Designing a minibinder against a Flavobacterium DUF4890 domain-containing protein

The binder covers a helical surface rich in lysine and arginine, with aromatic and other hydrophobic side chains set among the positive charges. This surface belongs to the target, a DUF4890 domain-containing protein from Flavobacterium sp. The binder has 66 residues and three helices.

Target sequence: MKNSTLFIMVFLATVSTGFAQKATSDQQALALTEKMQTQIKFNDDTKAKVYAINLDFIVKTQQLRDSDAGKAQKFKSLKSYDDKRATELKKVLTPSEYKLFETFREENREEMKQRYKDRKNE

Starting binder sequence: EEEESSEDDEKIAEKLFRLMLKLNFGGGDDDVEKEIESILESTPDDNPAITEAVDMGIELFIDQYQ

The predicted pose of the binder on its target:
Amino acid sequence: MKNSTLFIMVFLATVSTGFAQKATSDQQALALTEKMQTQIKFNDDTKAKVYAINLDFIVKTQQLRDSDAGKAQKFKSLKSYDDKRATELKKVLTPSEYKLFETFREENREEMKQRYKDRKNE
Amino acid sequence: EEEESSEDDEKIAEKLFRLMLKLNFGGGDDDVEKEIESILESTPDDNPAITEAVDMGIELFIDQYQ
């Protein structure tokens, strides 16, 4: 069981959806927030608030993705969650920081189109 | 009349994904949202290509920076 903490996280990520889902949501929220901080340059106090907003969004959206809801209901819920995220980000980001956030999201559009094509091919 | 429905489904799915991309990046366009809803309501819930596009669109909103 030496180094078991590291092995347990890797092993459980491949075997247990419950534990992996929780660790994955937290890790995704942190990774996203750190990328946003690198691009937008907000301070660490703002980072903590942005992290909480991103985590809430990611958890709810992952639950939605995994749910049995119909496609139209999934889209409607997704839009609601995204609107709330944007509203909360406006409260914690300065106007210039929020504009940078929007700019960096738009720059990823072509990359996301390529990821979609890559998934269809393999 | 032929097996072209899966290719038509793939074109519809690609359009849907592009609309979701446009919406996610702050288009704020009611026409875009209504067009997405129209596509979703006019296609079967179990259509595999459309379902994949919705799921990929949800992934887009989760991972807004890649």

All structures and outcomes here come from computational prediction of the interface, and none is measured. Each mutant is made from, and compared with, the template, meaning the best design so far. Mutated residues always belong to the binder, and the residues they touch belong to the target.

1. What does changing asparagine 24 to phenylalanine and glutamate 33 to threonine do to binding? Asn24, in helix 1, hydrogen-bonds to the target's Arg105, and Glu33, in helix 2, rests on Phe75. Predicted binding improves greatly, and this mutant becomes the template. Phe24 keeps a backbone hydrogen bond to Arg105 and settles against Phe75, Leu78, Lys79 and Asp82, while Thr33 touches Phe75 and Lys79. The new ring probably buries nonpolar surface that asparagine cannot cover, though either mutation may contribute.

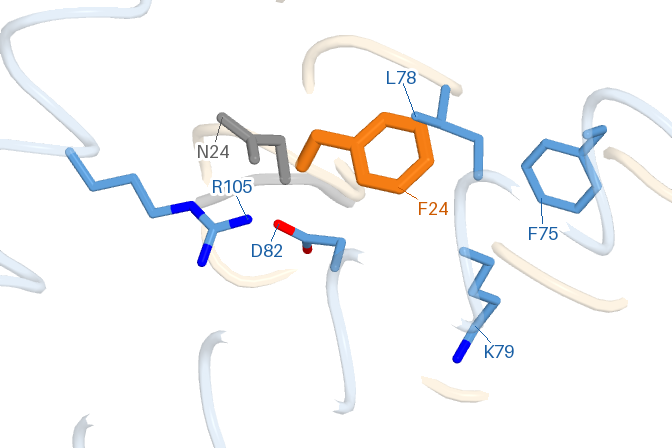
Asparagine 24 (gray) to phenylalanine (orange), with target Phe75, Leu78, Lys79, Asp82 and Arg105 (blue). These views use one predicted model apiece and draw its polar contacts as dashes; only those that persist from model to model count as bonds in the text.

2. Should leucine 21 to isoleucine, isoleucine 50 to valine and leucine 60 to methionine go into affinity maturation? Leu21 touches Met112 and Lys113, Ile50 touches Lys71, and Leu60 touches Arg115. They are optional: predicted binding seems unaffected, and the template stays. Those contacts persist, with Ile21 adding Arg109 and Met60 adding Met112. Similar hydrophobic side chains appear interchangeable here.

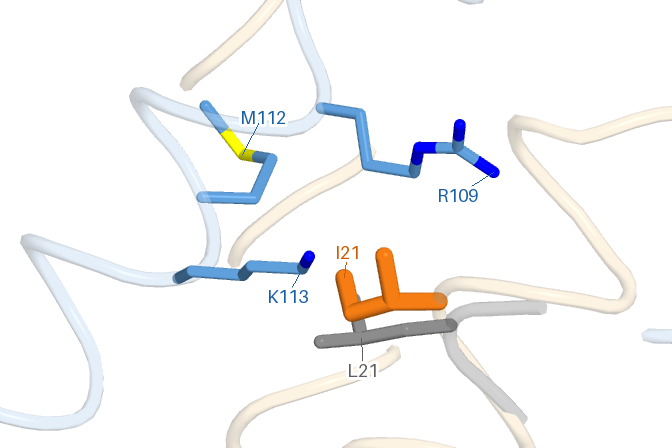
Leucine 21 to isoleucine, with target Arg109, Met112 and Lys113.

3. Assume we change glutamate 14 to aspartate, methionine 20 to phenylalanine, glutamate 37 to asparagine and glutamine 66 to methionine. Glu14 grazes Tyr116, Met20 grazes Leu78, Glu37 lies against Phe75, and Gln66 has no stable partner. Is binding predicted to drop? Yes, sharply. Asp14 forms a salt bridge with Lys120, Phe20 meets Phe75, and Met66 reaches Leu32, Phe57 and Ile58. However, Asn37 scarcely reaches Phe75 and binder Thr33 loses Lys79, so a looser helix 2 may outweigh the gains.

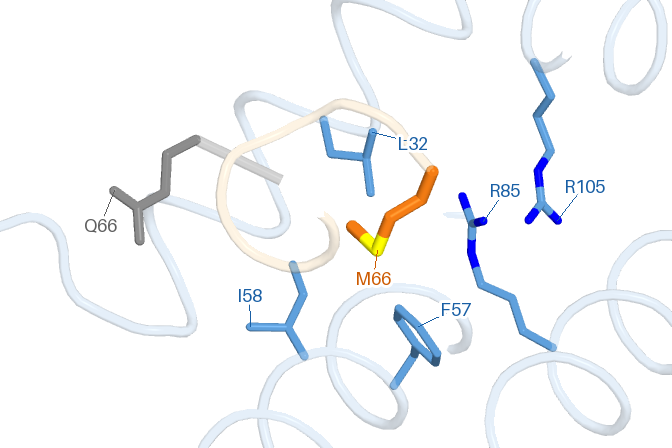
Glutamine 66 to methionine, with target Leu32, Phe57 and Ile58, the old binder overlaid on the new pose.

4. What follows from methionine 20 to leucine, valine 54 to threonine and tyrosine 65 to arginine? Met20 grazes Leu78, Val54 touches Lys71, and Tyr65 covers Leu32 and Phe57. Modelled binding is badly impaired. Leu20 gains Phe75, but Thr54 only brushes Lys71, and Arg65 leaves Leu32 and lies close to Arg85. Repulsion between the arginines is one plausible cause.

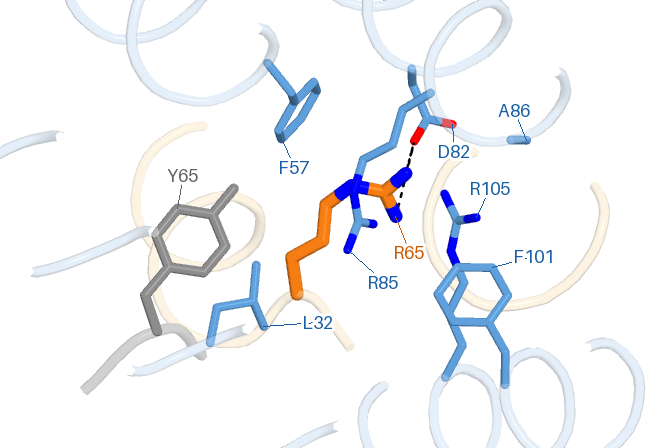
Tyrosine 65 to arginine, with target Leu32, Phe57 and Arg85, the old binder overlaid on the new pose.

5. Should leucine 21 to isoleucine and glutamate 37 to leucine go forward? Leu21 rests on Met112 and Lys113, and Glu37 on Phe75. They are optional, since computed binding hardly moves, and the template is unchanged. Ile21 trades Lys113 for Arg109, while Leu37 keeps Phe75 and adds Lys76, apparently to little net effect.

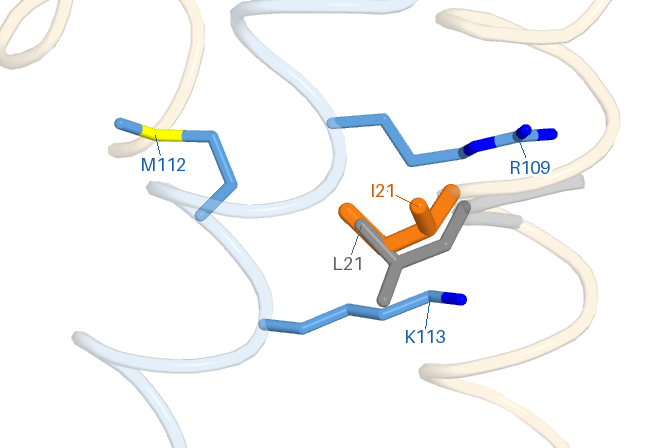
Leucine 21 to isoleucine, beside target Arg109, Met112 and Lys113.

6. Suppose we change phenylalanine 17 to glycine and tyrosine 65 to histidine. Phe17 lies against Tyr116, and Tyr65 against Leu32 and Phe57. Is binding predicted to drop? Yes, it is. Gly17 hardly reaches Tyr116, and His65 keeps only Leu32. Lost aromatic packing may be responsible, and glycine also tends to destabilize helices.

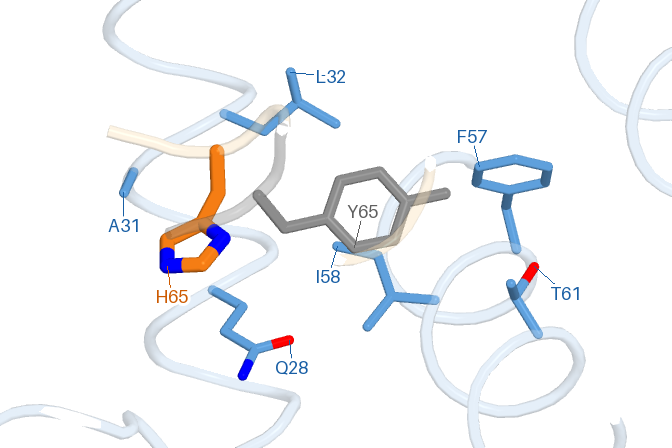
Tyrosine 65 to histidine, with target Gln28, Ala31, Leu32 and Phe57.

7. How does binding respond to phenylalanine 24 to leucine, threonine 33 to isoleucine and aspartate 45 to glutamate? Phe24 sits among Phe75, Leu78, Lys79 and Asp82, Thr33 touches Phe75 and Lys79, and Asp45 brushes Lys71. Predicted binding is much weaker. Leu24 retains only Leu78, and Ile33 has no lasting contact. Glu45 forms a salt bridge with Lys71, which apparently cannot replace the lost packing.

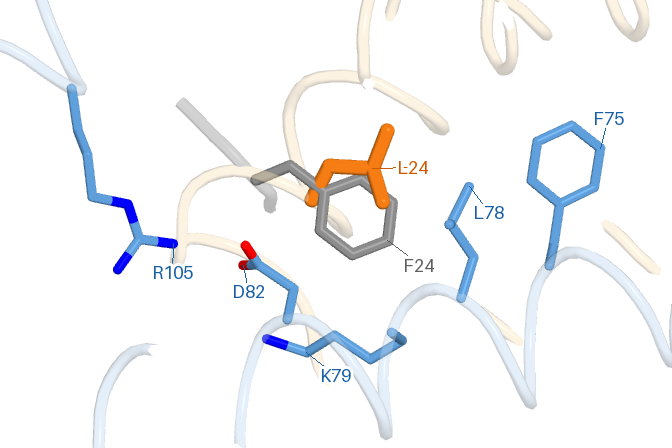
Phenylalanine 24 to leucine, with target Phe75, Leu78, Lys79 and Asp82.

8. Are proline 44 to lysine and aspartate 63 to asparagine worth keeping? Pro44 makes a backbone hydrogen bond to Lys71, while Asp63 makes one to Arg115 and pairs with Arg119. They are optional: modelled binding seems unaffected, and the template stays. Both backbone bonds survive, and Asn63 gains a hydrogen bond to Gln28 that may offset the missing salt bridge.

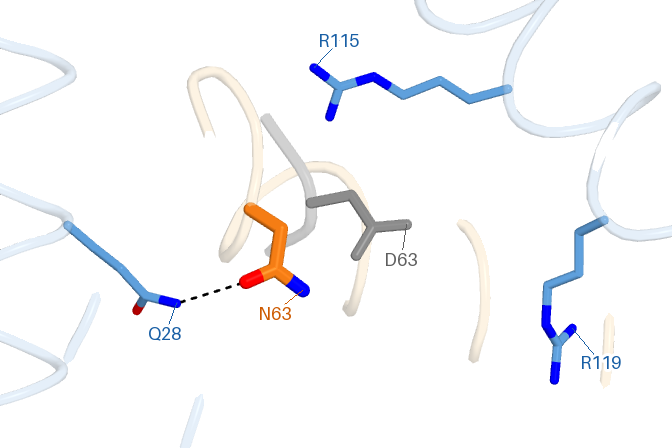
Aspartate 63 to asparagine, with target Gln28, Arg115 and Arg119.

9. Assume we change phenylalanine 24 to methionine, phenylalanine 25 to leucine, threonine 51 to valine and valine 54 to serine. Phe24 covers the patch around Phe75 and Leu78, Phe25 touches Arg109 and Met112, and Val54 rests on Lys71, which Thr51 grazes. Is binding predicted to fall? Yes, steeply. The binder shifts, with Met24 turning to Arg109 and Met112 and Leu25 meeting Glu106 and Arg109. Ser54 still touches Lys71, but Val51 does not. Losing the ring at position 24 may unseat the binder.

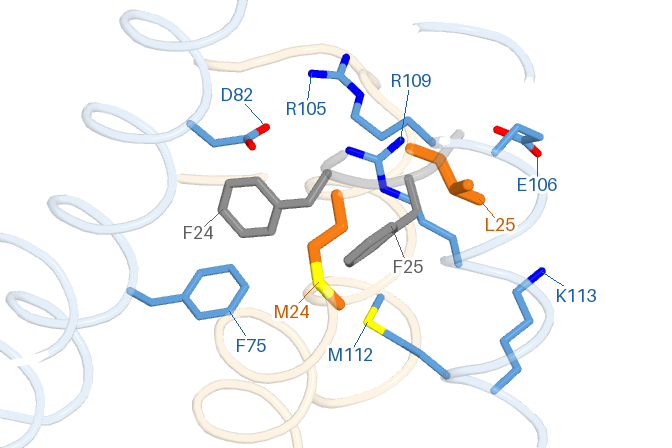
Phenylalanine 24 to methionine and phenylalanine 25 to leucine, with target Phe75, Glu106, Arg109 and Met112.

10. What do leucine 40 to threonine, aspartate 45 to serine and glutamine 64 to leucine do? Leu40 contacts Lys71, Ala72 and Phe75, Asp45 brushes Lys71, and Gln64 touches Met112. They greatly impair computed binding. Ser45 still brushes Lys71 and Leu64 adds Asn108 and Glu111, but Thr40 merely grazes Ala72, and binder Thr33 loses Phe75 and Lys79. The shorter, more polar threonine at position 40 probably leaves helix 2 poorly supported.

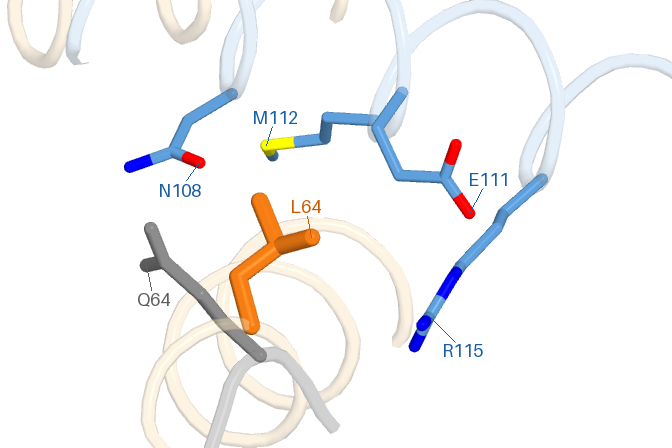
Glutamine 64 to leucine, with target Asn108, Glu111, Met112 and Arg115.

11. Should aspartate 45 to asparagine and glutamate 59 to serine be adopted? Asp45 grazes Lys71, and Glu59 forms a salt bridge with Arg65. They are optional, as predicted binding stays about level, and the template stands. Asn45 and Ser59 only brush those partners. The salt bridge seems to add little, perhaps because water competes for its charges.

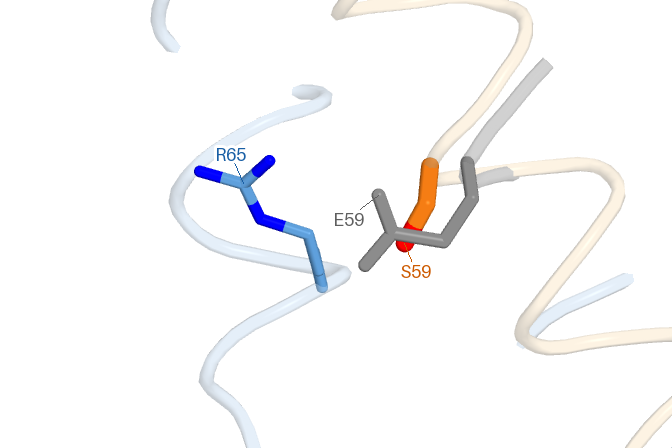
Glutamate 59 to serine, with target Arg65.

12. Suppose we change glutamate 14 to methionine, leucine 23 to phenylalanine, isoleucine 36 to leucine and glutamate 59 to leucine. Glu14 grazes Tyr116, Leu23 touches Phe75 and Lys79, Ile36 touches Phe75, and Glu59 pairs with Arg65. Is binding predicted to drop? Yes, by a wide margin. The mutant cannot be placed reliably on the target, so there are no contacts to explain the loss.

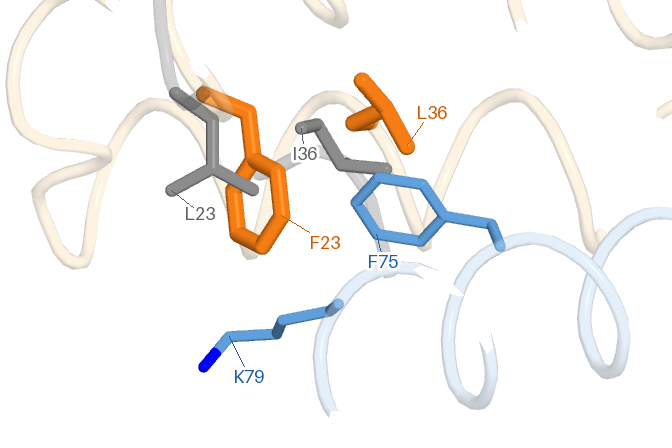
Leucine 23 to phenylalanine and isoleucine 36 to leucine, with target Phe75 and Lys79.

13. What is the effect of phenylalanine 24 to asparagine and aspartate 55 to asparagine? Phe24 covers Phe75, Leu78, Lys79 and Asp82, and Asp55 forms a salt bridge with Lys74. Modelled binding weakens. Asn24 keeps only the backbone bond to Arg105, and Asn55 holds Lys74 by an ordinary hydrogen bond. This fits a need for the ring, although the lost charge may also matter.

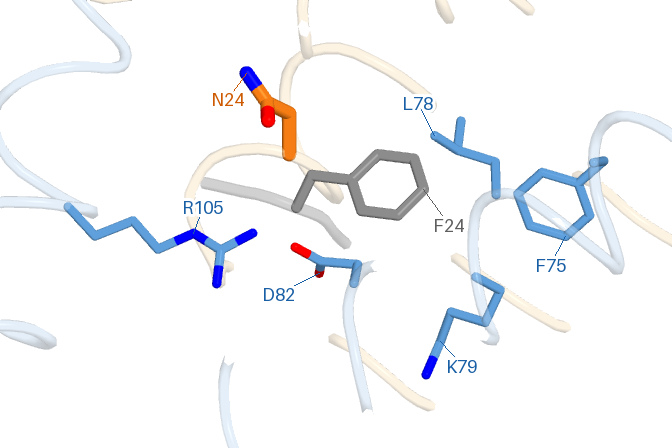
Phenylalanine 24 to asparagine, with target Phe75, Leu78, Lys79, Asp82 and Arg105.

14. Should aspartate 45 to glutamate, leucine 60 to tyrosine, aspartate 63 to tyrosine and tyrosine 65 to phenylalanine go forward? Asp45 brushes Lys71, Leu60 touches Arg115, Asp63 holds Arg115 and Arg119, and Tyr65 covers Leu32 and Phe57. No, they seem to undermine predicted binding. Glu45 and Tyr60 gain hydrogen bonds to the target's backbone, but Tyr63 lacks the aspartate's bonds and Phe65 loses Phe57. The binder's tail may be less well seated.

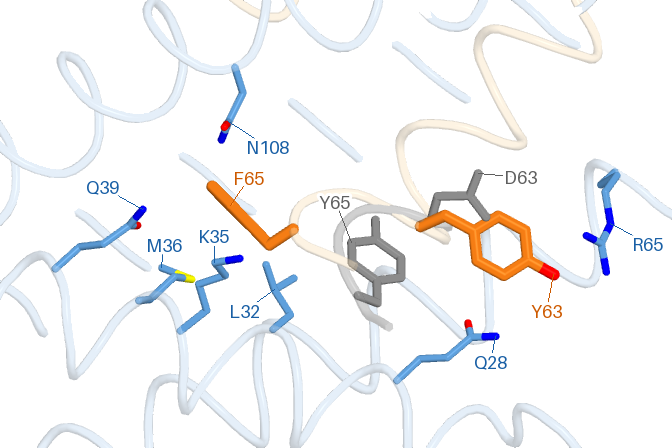
Tyrosine 65 to phenylalanine and aspartate 63 to tyrosine, with target Gln28, Leu32 and Lys35, the old binder overlaid on the new pose.

15. Assume we change phenylalanine 17 to leucine and leucine 23 to histidine. Phe17 rests on Tyr116, and Leu23 on Phe75 and Lys79. Is binding expected to drop? Yes, it is predicted to fall. Leu17 loses Tyr116, while His23 keeps both partners. The missing ring at position 17, or a more polar neighbor for the target's Phe75, could explain it.

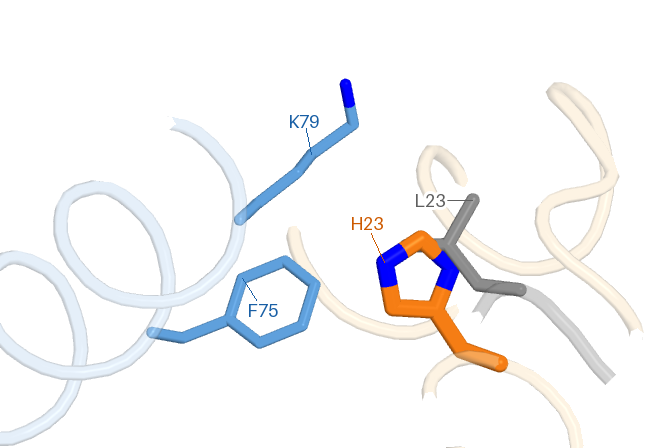
Leucine 23 to histidine, with target Phe75 and Lys79.

16. What do glycine 26 to valine, isoleucine 36 to phenylalanine, proline 44 to isoleucine and aspartate 63 to tyrosine do? Gly26 grazes Glu106 and Arg109, Ile36 touches Phe75, Pro44 bonds to Lys71, and Asp63 holds Arg115 and Arg119. Computed binding suffers severely. Val26, Ile44 and Tyr63 find no stable partners. Phe36 stays on Phe75, but its bulk may displace binder Thr33, which loses Phe75 and Lys79.

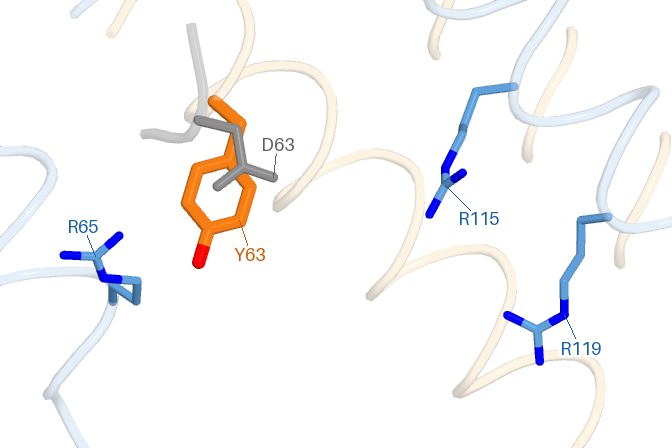
Aspartate 63 to tyrosine, with target Arg65, Arg115 and Arg119.

17. Should methionine 56 to aspartate, glycine 57 to valine and tyrosine 65 to histidine go into affinity maturation? Met56 touches Tyr116, Gly57 has no regular partner, and Tyr65 covers Leu32 and Phe57. Yes, they seem to boost predicted binding, and this mutant becomes the template. Asp56 keeps Tyr116 and forms a salt bridge with Arg119, Val57 grazes Leu78, and His65 meets Gln28, Ala31 and Leu32. Charge pairing and the removal of a flexible glycine from helix 3 may both help. His65 also appears in mutant 6, so its own value is unclear.

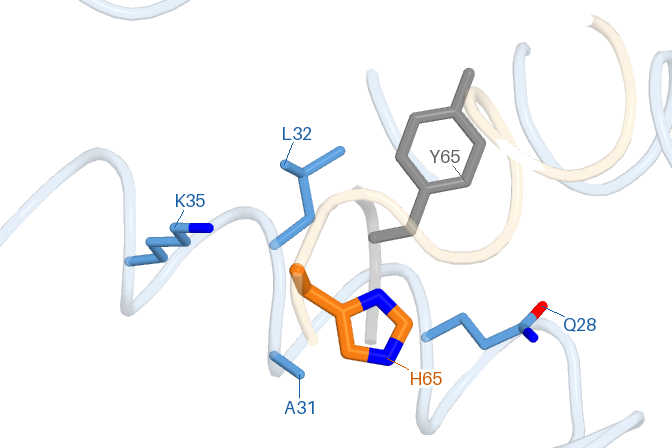
Tyrosine 65 to histidine, with target Gln28, Ala31 and Leu32, the old binder overlaid on the new pose.

18. Suppose we change arginine 18 to phenylalanine, leucine 21 to isoleucine, glutamate 37 to leucine and phenylalanine 61 to methionine. Arg18 has no lasting contact; Leu21 touches Arg109, Met112 and Lys113; Glu37 touches Phe75; and Phe61 touches Phe57, Leu78 and Asp82. Is binding predicted to drop? No, it is predicted to rise, and this mutant becomes the template. Phe18 lies against Lys113 and Tyr116, Ile21 gives up Lys113, Leu37 adds Lys76, and Met61 keeps Phe57 and Leu78. Ile21 and Leu37 are neutral together in mutant 5, which points tentatively to Phe18 or Met61. Phe18 may help by replacing a positive charge with packing against a positive surface.

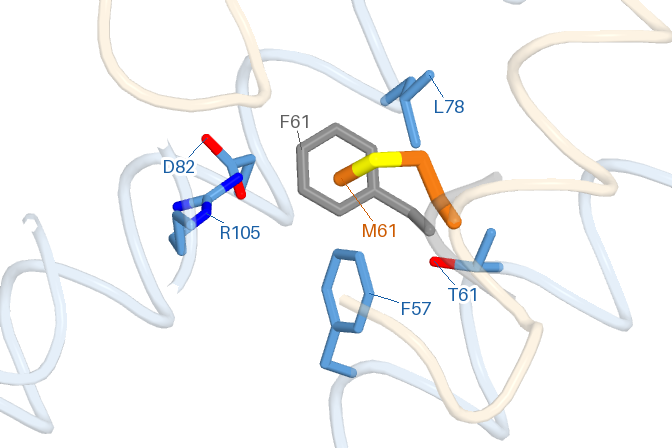
Phenylalanine 61 to methionine, with target Phe57, Thr61, Leu78 and Asp82.

19. What do isoleucine 50 to valine and glutamate 59 to lysine do to binding? Ile50 touches Lys71, and Glu59 pairs with Arg65. They leave predicted binding about unchanged, so the template stays. Val50 keeps Lys71, while Lys59 leaves Arg65 and grazes Arg119, which loses its salt bridge to binder Asp56. Neither bridge appears essential, so the gain in mutant 17 may owe little to charge pairing.

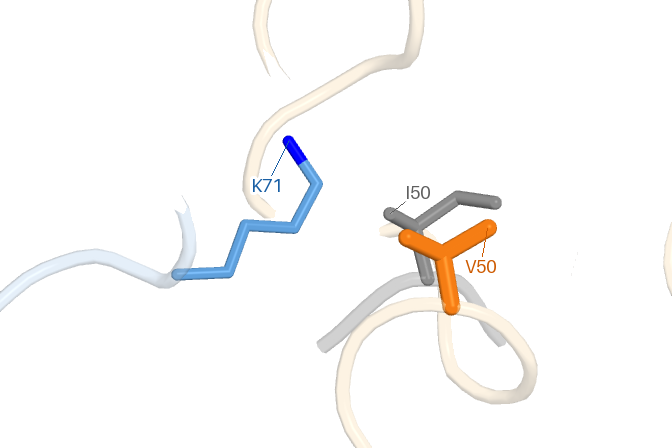
Isoleucine 50 to valine, with target Lys71.

The best design is mutant 18, which carries the mutations of mutants 1, 17 and 18. Its interface is modelled with confidence, and it is predicted to bind far better than the starting binder.

Final binder sequence: EEEESSEDDEKIAEKLFFLMIKLFFGGGDDDVTKEILSILESTPDDNPAITEAVDDVIELMIDQHQ

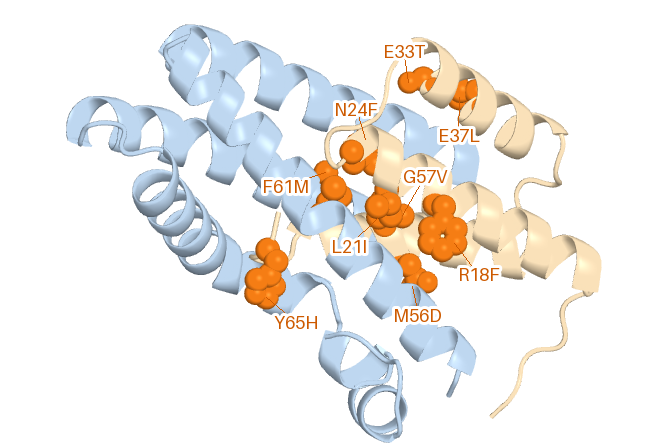
The final complex, with the target pale blue, the binder pale orange and side chains that differ from the start as orange spheres.

The predictions favor close hydrophobic packing around the target's Phe75, Leu78 and Lys79. Binder Phe24 appears central: every mutant that replaces it fares worse, though each carries other mutations too. Binder Leu23, Thr33, Ile36 and Leu40 complete this patch, and mutants that make Leu23 or Ile36 bulkier, or Leu40 smaller and polar, also lose ground. On the target's other flank, the predictions favor aromatic rings at binder positions 17 and 18 against Tyr116, with leucine or isoleucine at 21 against Met112. In helix 3, they favor a binder with Asp56, Val57 and Met61, although none is tested alone.

Binder position 50 accepts isoleucine or valine, and position 59 tolerates the loss or even reversal of its charge, so salt bridges seem secondary despite the positive surface. The predictions argue against arginine at binder position 65, near the target's Arg85, and tentatively against tyrosine at binder position 63. Above all, they argue against gaining contacts elsewhere at the cost of the fit around the target's Phe75.